# Nanobody swaps against a putative phage abortive infection protein

The binder covered a largely helical surface, lined with aromatic and aliphatic side chains and edged by glutamates, on a putative phage abortive infection protein from Enterobacteriaceae. All structures and binding outcomes here were computed, not measured.

Target sequence: QNLSHYYRFLFNTFKFIDEAEVNDADKKRYANILRAQISNYELLMLFYNCLSEDGRKFQYYFEKYEVLDNLPVIKMAYKNHVLLVNKKCWGDNKQALELINCE

Starting nanobody, the first working design: QVQLVESGGGLVQAGGSLRLSCAASGFISDLAIFYWYRQAPGKEREWVAAILLALGLVRYADSVKGRFTISRDNAKNTVYLQMNSLKPEDTAVYYCNVRQIAGPFRFGDYWGQGTQVTVSA

In silico complex, binder last:
């Protein structure tokens, strides 16, 4: 499988939802449905993809829709990497917020 | 594993209407996006319309807004393109395409064989 097509499809699906002519509450609900289809390993790879120049545009959707809410931070190679993206991306992810808030 | 069959093309006079169908077989994800594309002879294939299947969210190319409508049946196995106020420049082979997440890290991109639409002056 070509991972660039996979990430591009995920990006375009978030974009499709974000640009829909529906209210913001419905956009959040649809984004949560999409987020629920992303496995832990996919989400981990997506996190590192968004740090690249090509994947940086994903960060807008990460912040707006709190995409990393369910990322299992214990599975990250370096847990301090949670600091590399905006706090909003993490939603209510307690593992990430504990690291961010302890500094 | 996914097969798409388009139907409903034909010859029609300018100002007329046609409804294209795209029948899908095989596994279609709830978050699949169906697309209609078209390709005129000697031209690049161009995007026409899209629908995010489970949510019913639709988008259109500027050239067809207000004239074309993409929709789905209640069973989620067929997508339609209603084409009204047809113009000679709408003449093309119309293709159905579905793109979806086919599993962890797996992307699926499937095309039909196309259906000819010819709009005479």
């Amino acid at each position: 499988q070509n991972l660039s097509h996979y990430y591009r499809f995920l990006f375009n699906t978030f974009k499709f939802i974000d640009e829909a002519e529906v209210n913001d509450a419905d956009k959040k609900r649809y984004a949560n449905i999409l987020r629920a289809q992303i496995s832990n390993y996919e989400l981990l790879m997506l996190f590192y993809n968004c740090l690249s120049e090509d994947g940086r545009k994903f960060q807008y959707y990460f912040e707006k829709y709190e995409v990393l809410d369910n990322l299992p931070v214990i599975k990250m190679a370096y847990k301090n990497h949670v600091l590399l993206v905006n706090k909003k991306c993490w939603g209510d992810n307690k593992q990430a917020l504990e690291l961010i808030n302890c500094e | 594993q996914v097969q798409l069959v388009e139907s409903g093309g034909g010859l029609v006079q300018a100002g007329g209407s046609l409804r294209l169908s795209c029948a899908a077989s095989g596994f279609i994800s709830d978050l699949a996006i169906f697309y209609w594309y078209r390709q005129a002879p000697g031209k690049e294939r161009e995007w026409v319309a899209a629908i995010l299947l489970a949510l019913g969210l639709v988008r259109y190319a500027d050239s067809v807004k207000g004239r074309f409508t993409i929709s789905r049946d209640n069973a989620k196995n067929t997508v339609y393109l209603q084409m009204n106020s047809l113009k000679p420049e709408d003449t093309a082979v119309y293709y159905c395409n579905v793109r979806q997440i086919a599993g962890p890290f797996r992307f699926g991109d499937y095309w039909g064989q196309g259906t000819q639409v010819t709009v005479s002056a």

Positions run sequentially along each chain, not by an antibody numbering scheme. All swaps were in the binder.

## Trial 1

The swaps were L to W at position 31, L to Y at 52, F to R at 105 and R to L at 106. L31 had touched target L34 and Q37; L52, target T13 and F16; F105, target L3, Y41, E42 and M45; and R106, target Q1. All told, the variant was predicted to bind far more weakly and was dropped. No reliable pose emerged, and no single swap could be blamed.

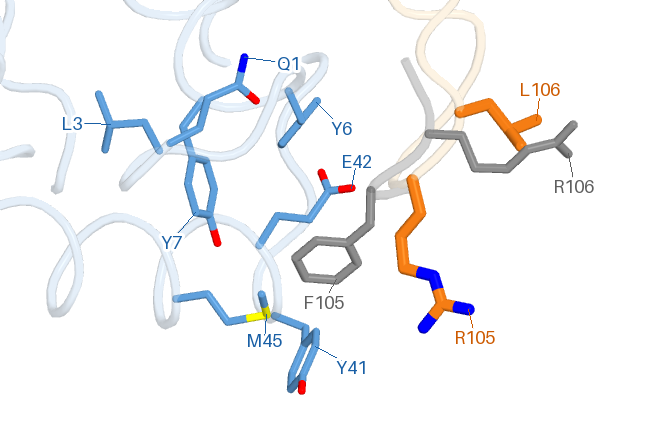
F to R at 105 and R to L at 106 near target Q1, L3 and E42, with old side chains gray, new ones orange and target residues blue. Throughout, dashed lines are the polar contacts of just the one model drawn; the text counts only contacts that most of the models share.

## Trial 2

This trial combined I to V at position 33, G to S at 103, P to I at 104 and F to L at 105. Binder I33 had met target F9, T13 and F16, while G103 and P104 grazed target E42 beside F105. The set was predicted to be highly detrimental and was discarded. Its placement was uncertain, leaving no contacts to explain the loss.

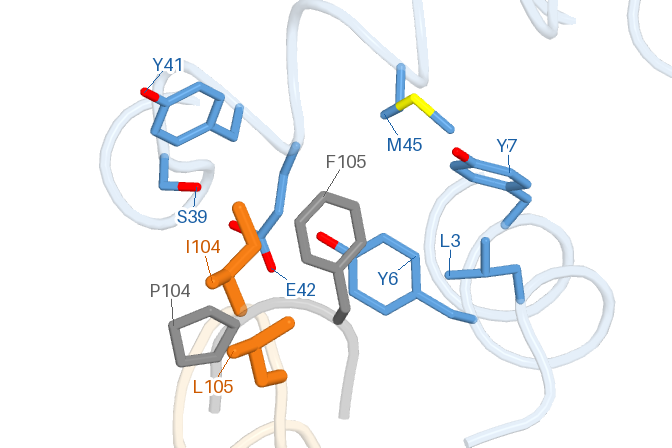
F to L at 105 and P to I at 104, overlaid on the earlier pose near target L3, E42 and M45.

## Trial 3

R went to Q at position 99, which rested against target F9. Predicted affinity roughly matched the working design, so arginine stayed. Glutamine reached F9 too, suggesting that this contact needed no positive charge.

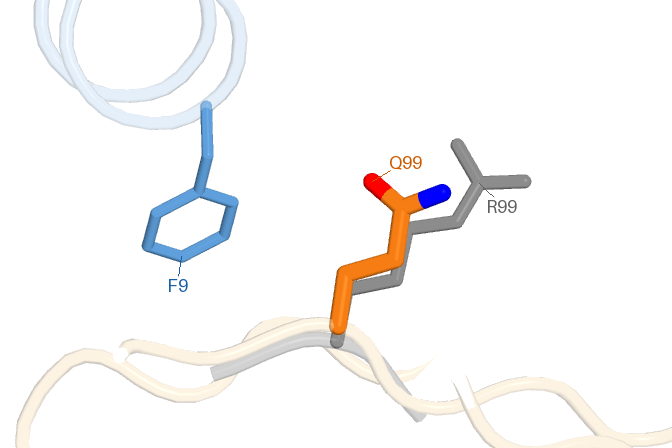
R to Q at 99 beside target F9.

## Trial 4

F went to T at position 105, where the ring had met target L3, Y41, E42 and M45. This variant was predicted to bind less tightly and was not kept. Threonine preserved a backbone hydrogen bond to E42 but lost Y41, probably because it offered less reach and nonpolar surface.

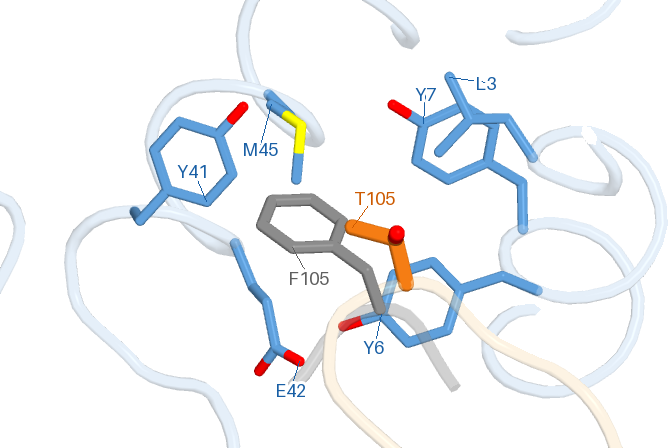
F to T at 105 among target L3, Y41, E42 and M45.

## Trial 5

L went to A at position 57 in CDR2, which had lain against target F16, I17, A20 and Y30. With this swap, predicted binding improved, and the variant became the working design. Alanine retained only A20, but binder A54 gained target Y30 and binder L55 gained target V22. The loop may have settled differently, though contacts were also lost elsewhere and did not clearly explain the gain.

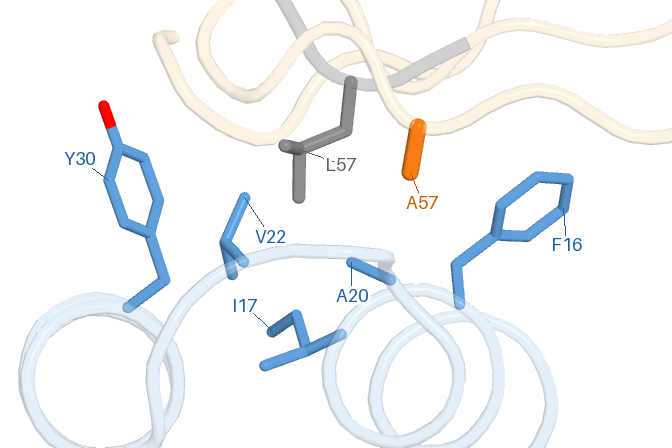
L to A at 57 near target F16, I17, A20 and Y30.

## Trial 6

L went to I at position 31 in CDR1, then touching target Y30, I33 and L34. The computed call was worse, so leucine stayed. Isoleucine traded Y30 for target Q37, and binder P104 loosened from target E42. Branching close to the backbone may have fitted this spot less well.

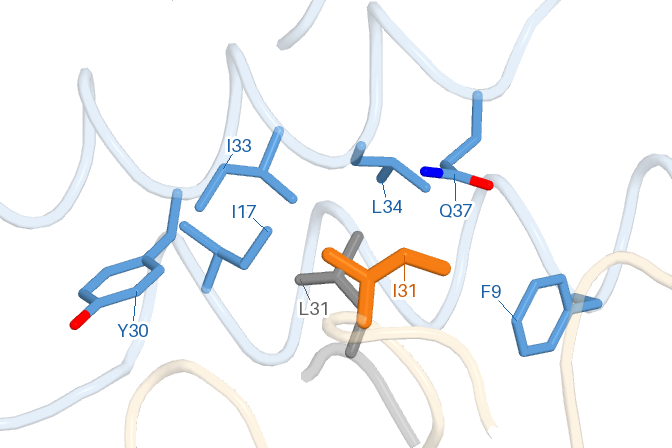
L to I at 31 near target Y30, I33, L34 and Q37.

## Trial 7

The swaps were L to V at position 55, A to L at 57, R to Q at 99 and I to T at 101. L55 had touched target A20, V22 and Y30; A57, target A20; R99, target F9; and I101, target F9 and Q37. Altogether, the variant was predicted to bind more strongly and became the working design.

V55 met target Y30 and I33, the restored L57 regained target F16, I17 and Y30, Q99 kept F9, and T101 met target Y6 and F9. No swap could take sole credit, but the best size at 57 may have depended on its neighbor at 55.

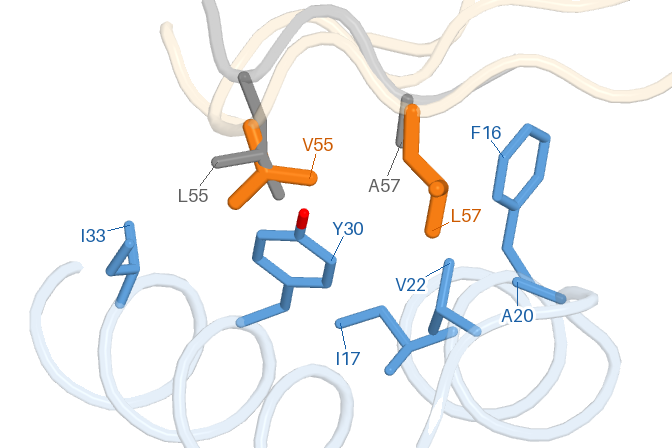
A to L at 57 and L to V at 55 near target F16, I17 and Y30, with the old binder overlaid on the new pose.

## Trial 8

This trial combined L to I at position 52, V to Y at 55, R to Y at 59 and F to M at 105. L52 had met target F16 and I17; V55, target Y30 and I33; and F105, the patch around target L3 and M45. R59 had touched target F16 and formed a salt bridge with target E19. The set was predicted to be very damaging and was dropped.

The tyrosines hydrogen-bonded to the target backbone at Y30 and F16, but the pose shifted. The salt bridge vanished, binder A50 and L57 left F16, and M105 missed target Y41. The new bonds apparently could not offset these losses.

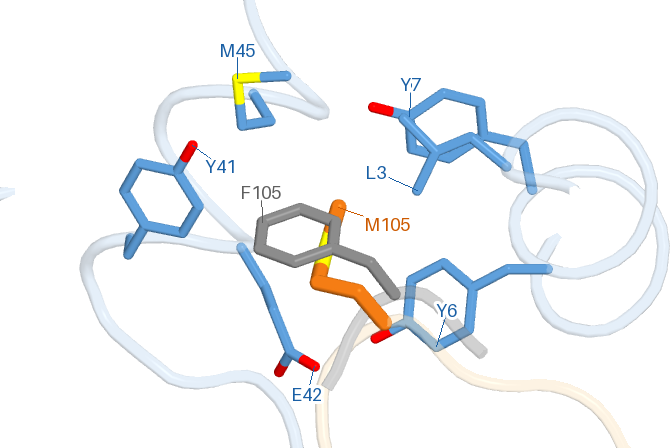
F to M at 105 among target L3, Y6, E42 and M45.

## Trial 9

A went to M at position 50, which sat against target F16. Predicted affinity fell sharply, and alanine stayed. No dependable pose was found; the longer side chain probably took up the space F16 needed.

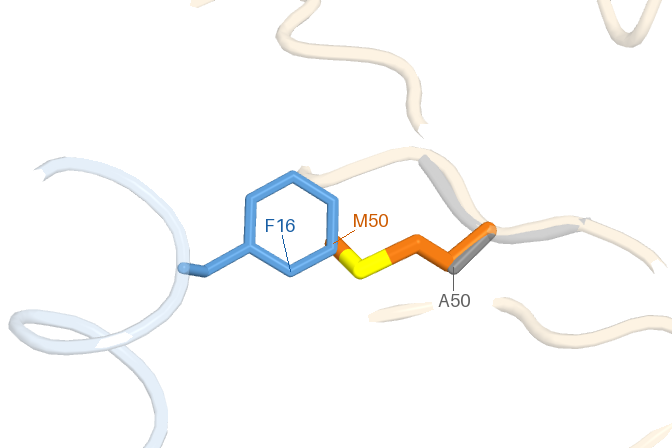
A to M at 50, overlaid on the earlier pose beside target F16.

## Trial 10

R went to Q at position 59, which had touched target F16 and paired with target E19. The variant was predicted to bind about as tightly and was not adopted. Glutamine kept F16, while the E19 salt bridge disappeared, as did one between framework K65 and target E21. These charge pairs seemed to contribute little, perhaps because water competed for them.

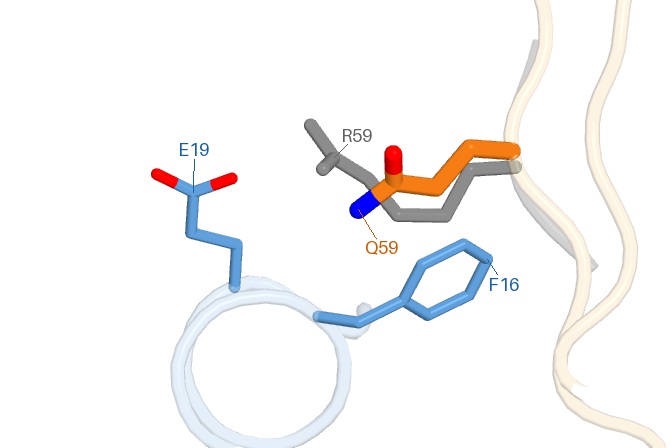
R to Q at 59 near target F16 and E19.

## Trial 11

F went to Y at position 107 in CDR3, against target H5, Y6 and F9. The swap left predicted binding essentially unchanged, so phenylalanine stayed. Tyrosine kept those contacts and added a backbone hydrogen bond with target Q1, apparently of little value.

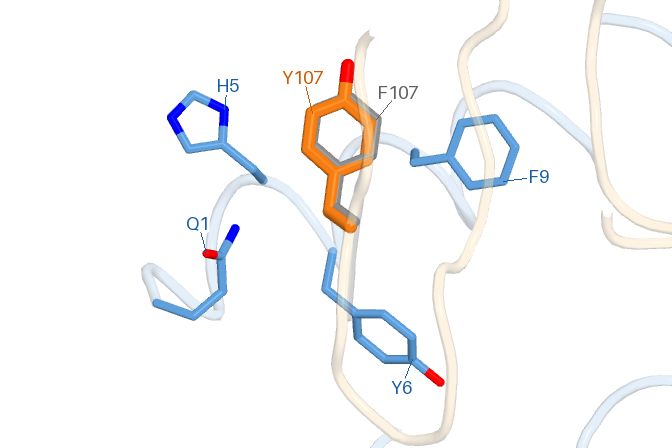
F to Y at 107 near target Q1, H5, Y6 and F9.

## Trial 12

The swaps were L to V at position 31, A to M at 54, R to V at 59 and P to N at 104. L31 had met target L34 and Q37, and R59 target F16 and E19. A54 had brushed target I33 and L34, and P104 target E42. The computed call was much worse, and the set was discarded. Without a trustworthy pose, the cause remained open.

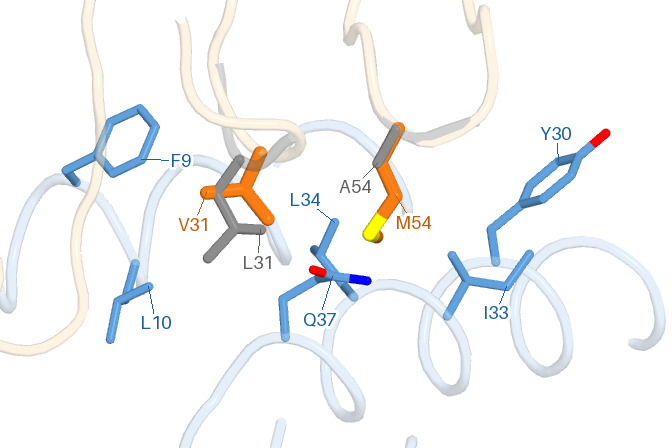
L to V at 31 and A to M at 54, overlaid on the earlier pose near target I33, L34 and Q37.

## Trial 13

F went to I at position 105, then touching target L3, Y6, Y41, E42 and M45. Overall, the variant was predicted to bind more weakly and was not kept. Isoleucine made no lasting contact, and binder P104 moved against Y6, E42 and M45. As with threonine, a shorter, branched side chain seemed a poor substitute for the ring.

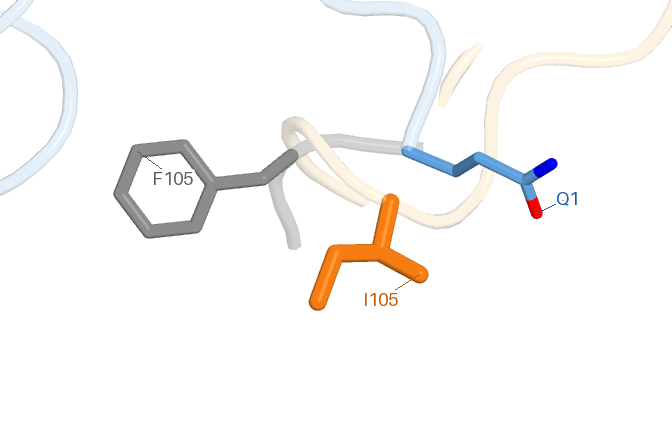
F to I at 105 with target Q1, the old binder overlaid on the new pose.

## Trial 14

L went to W at position 31, beside target L34 and Q37. The swap was predicted to be strongly detrimental, so leucine stayed. Tryptophan additionally reached target T13 and I33, but binder I33 lost T13 and binder V55 lost target I33. Its bulk probably displaced its neighbors.

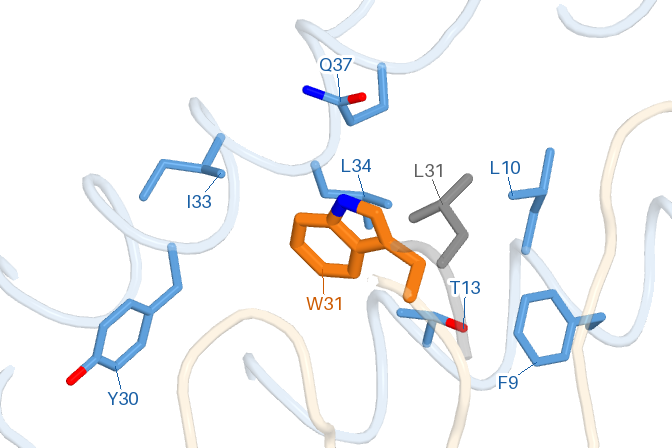
L to W at 31 near target T13, I33, L34 and Q37.

## Trial 15

G went to N at position 103, which had only skimmed target Y6 and E42. Predicted affinity decreased, and glycine stayed. Asparagine merely grazed Y6, while binder P104 displaced F105 from target Y6, E42 and M45. Glycine may have allowed a favorable backbone turn.

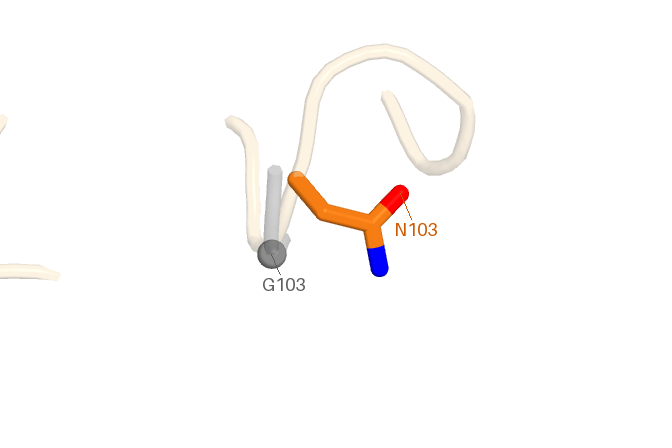
G to N at 103, with no target residue close enough to draw.

## Trial 16

P went to A at position 104, in faint contact with target E42. The variant was predicted to bind about as tightly and was not adopted. Alanine, which has the amide hydrogen that proline lacks, formed a backbone hydrogen bond to E42. Added flexibility may have offset that gain.

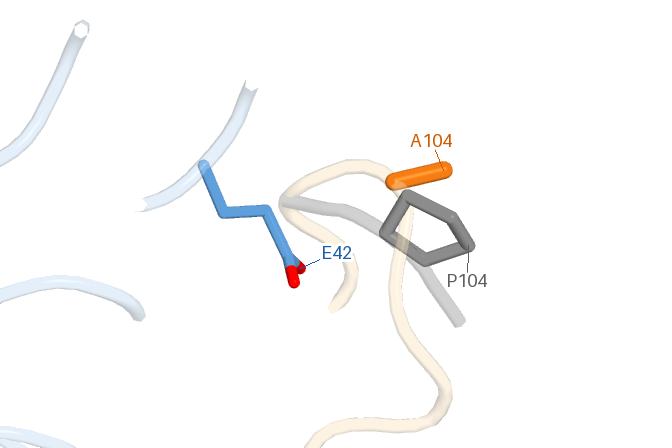
P to A at 104 beside target E42.

## Trial 17

A went to L at position 54, which had scarcely reached target I33 and L34. With this swap, predicted binding improved, and the variant became the working design. Leucine nestled against target I33, L34 and Q37, probably filling spare nonpolar space, and binder L52 gained target T13. P104 again displaced F105 from much of its patch, so that shift did not by itself signal weaker predicted binding.

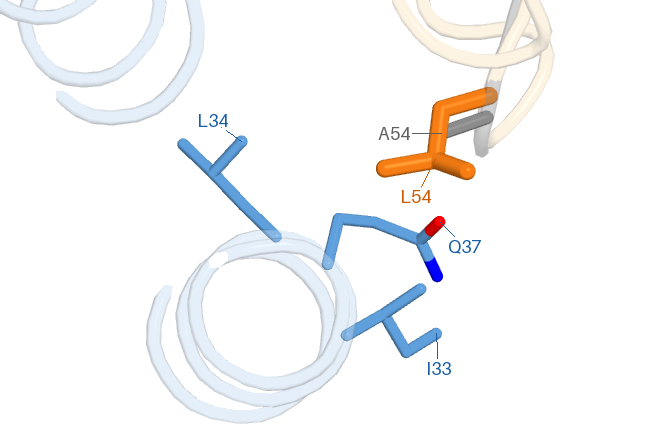
A to L at 54 near target I33, L34 and Q37.

## Trial 18

F went to I at position 107, then against target H5 and F9. The computed call was about even, so phenylalanine stayed. Isoleucine kept both and added target Y6, while binder F105 regained some contacts and P104 and T101 lost some. An aromatic ring seemed unnecessary at 107.

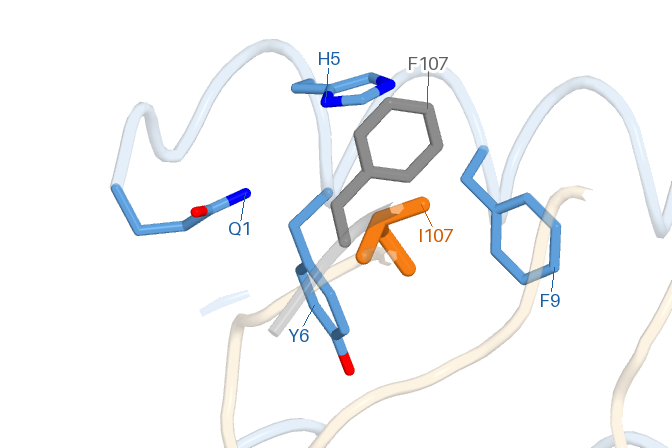
F to I at 107 near target H5, Y6 and F9.

## Trial 19

This trial combined I to D at position 51, L to I at 52, R to T at 59 and F to Y at 107. I51 had grazed target F16; L52 had met target T13, F16 and I17; R59, target F16 and E19; and F107, target H5 and F9. All told, the variant was predicted to bind far more weakly and was dropped. It could not be placed reliably. Aspartate at a normally inward-facing position was a plausible but unisolated cause.

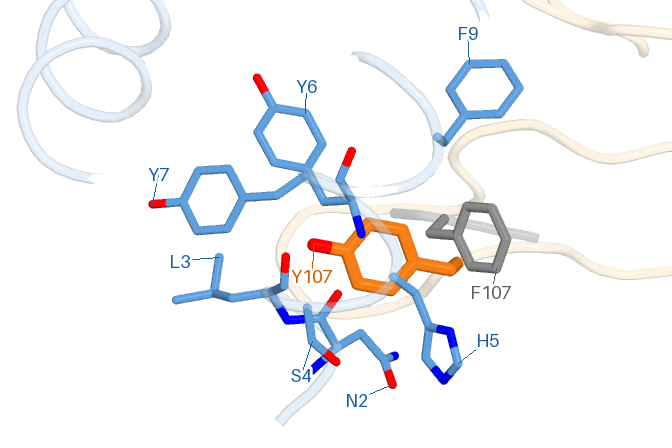
F to Y at 107, overlaid on the earlier pose near target H5, Y6 and F9.

## The best design

The trial 17 design was best overall, with a confidently modelled interface and far stronger predicted binding than the start. It carried A to L at position 54, L to V at 55, R to Q at 99 and I to T at 101.

Final sequence: QVQLVESGGGLVQAGGSLRLSCAASGFISDLAIFYWYRQAPGKEREWVAAILLLVGLVRYADSVKGRFTISRDNAKNTVYLQMNSLKPEDTAVYYCNVQQTAGPFRFGDYWGQGTQVTVSA

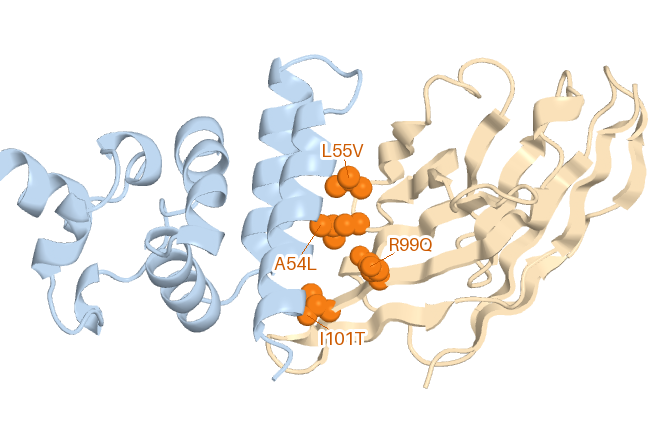
The final complex, with the target pale blue, the binder pale orange and side chains differing from the start as orange spheres.

## What the target wanted

The predictions favored well-fitted nonpolar side chains over target F16, I17, Y30, I33 and L34. On the binder, that meant small alanine at 50 and leucine at 31 and 54, alongside I33, L52, V55 and L57. The preference at 57 appeared to depend on context.

Around target L3, Y6, F9 and M45, they favored glycine at binder position 103 and phenylalanine at 105, although F105's contacts varied with the pose. There was more latitude elsewhere: arginine or glutamine at 59 and 99, proline or alanine at 104, and phenylalanine, tyrosine or isoleucine at 107.

The predictions argued against extra bulk at 31 or 50, and against isoleucine or threonine at 105 and isoleucine at 31. Shape appeared to matter more than peripheral salt bridges or added hydrogen bonds.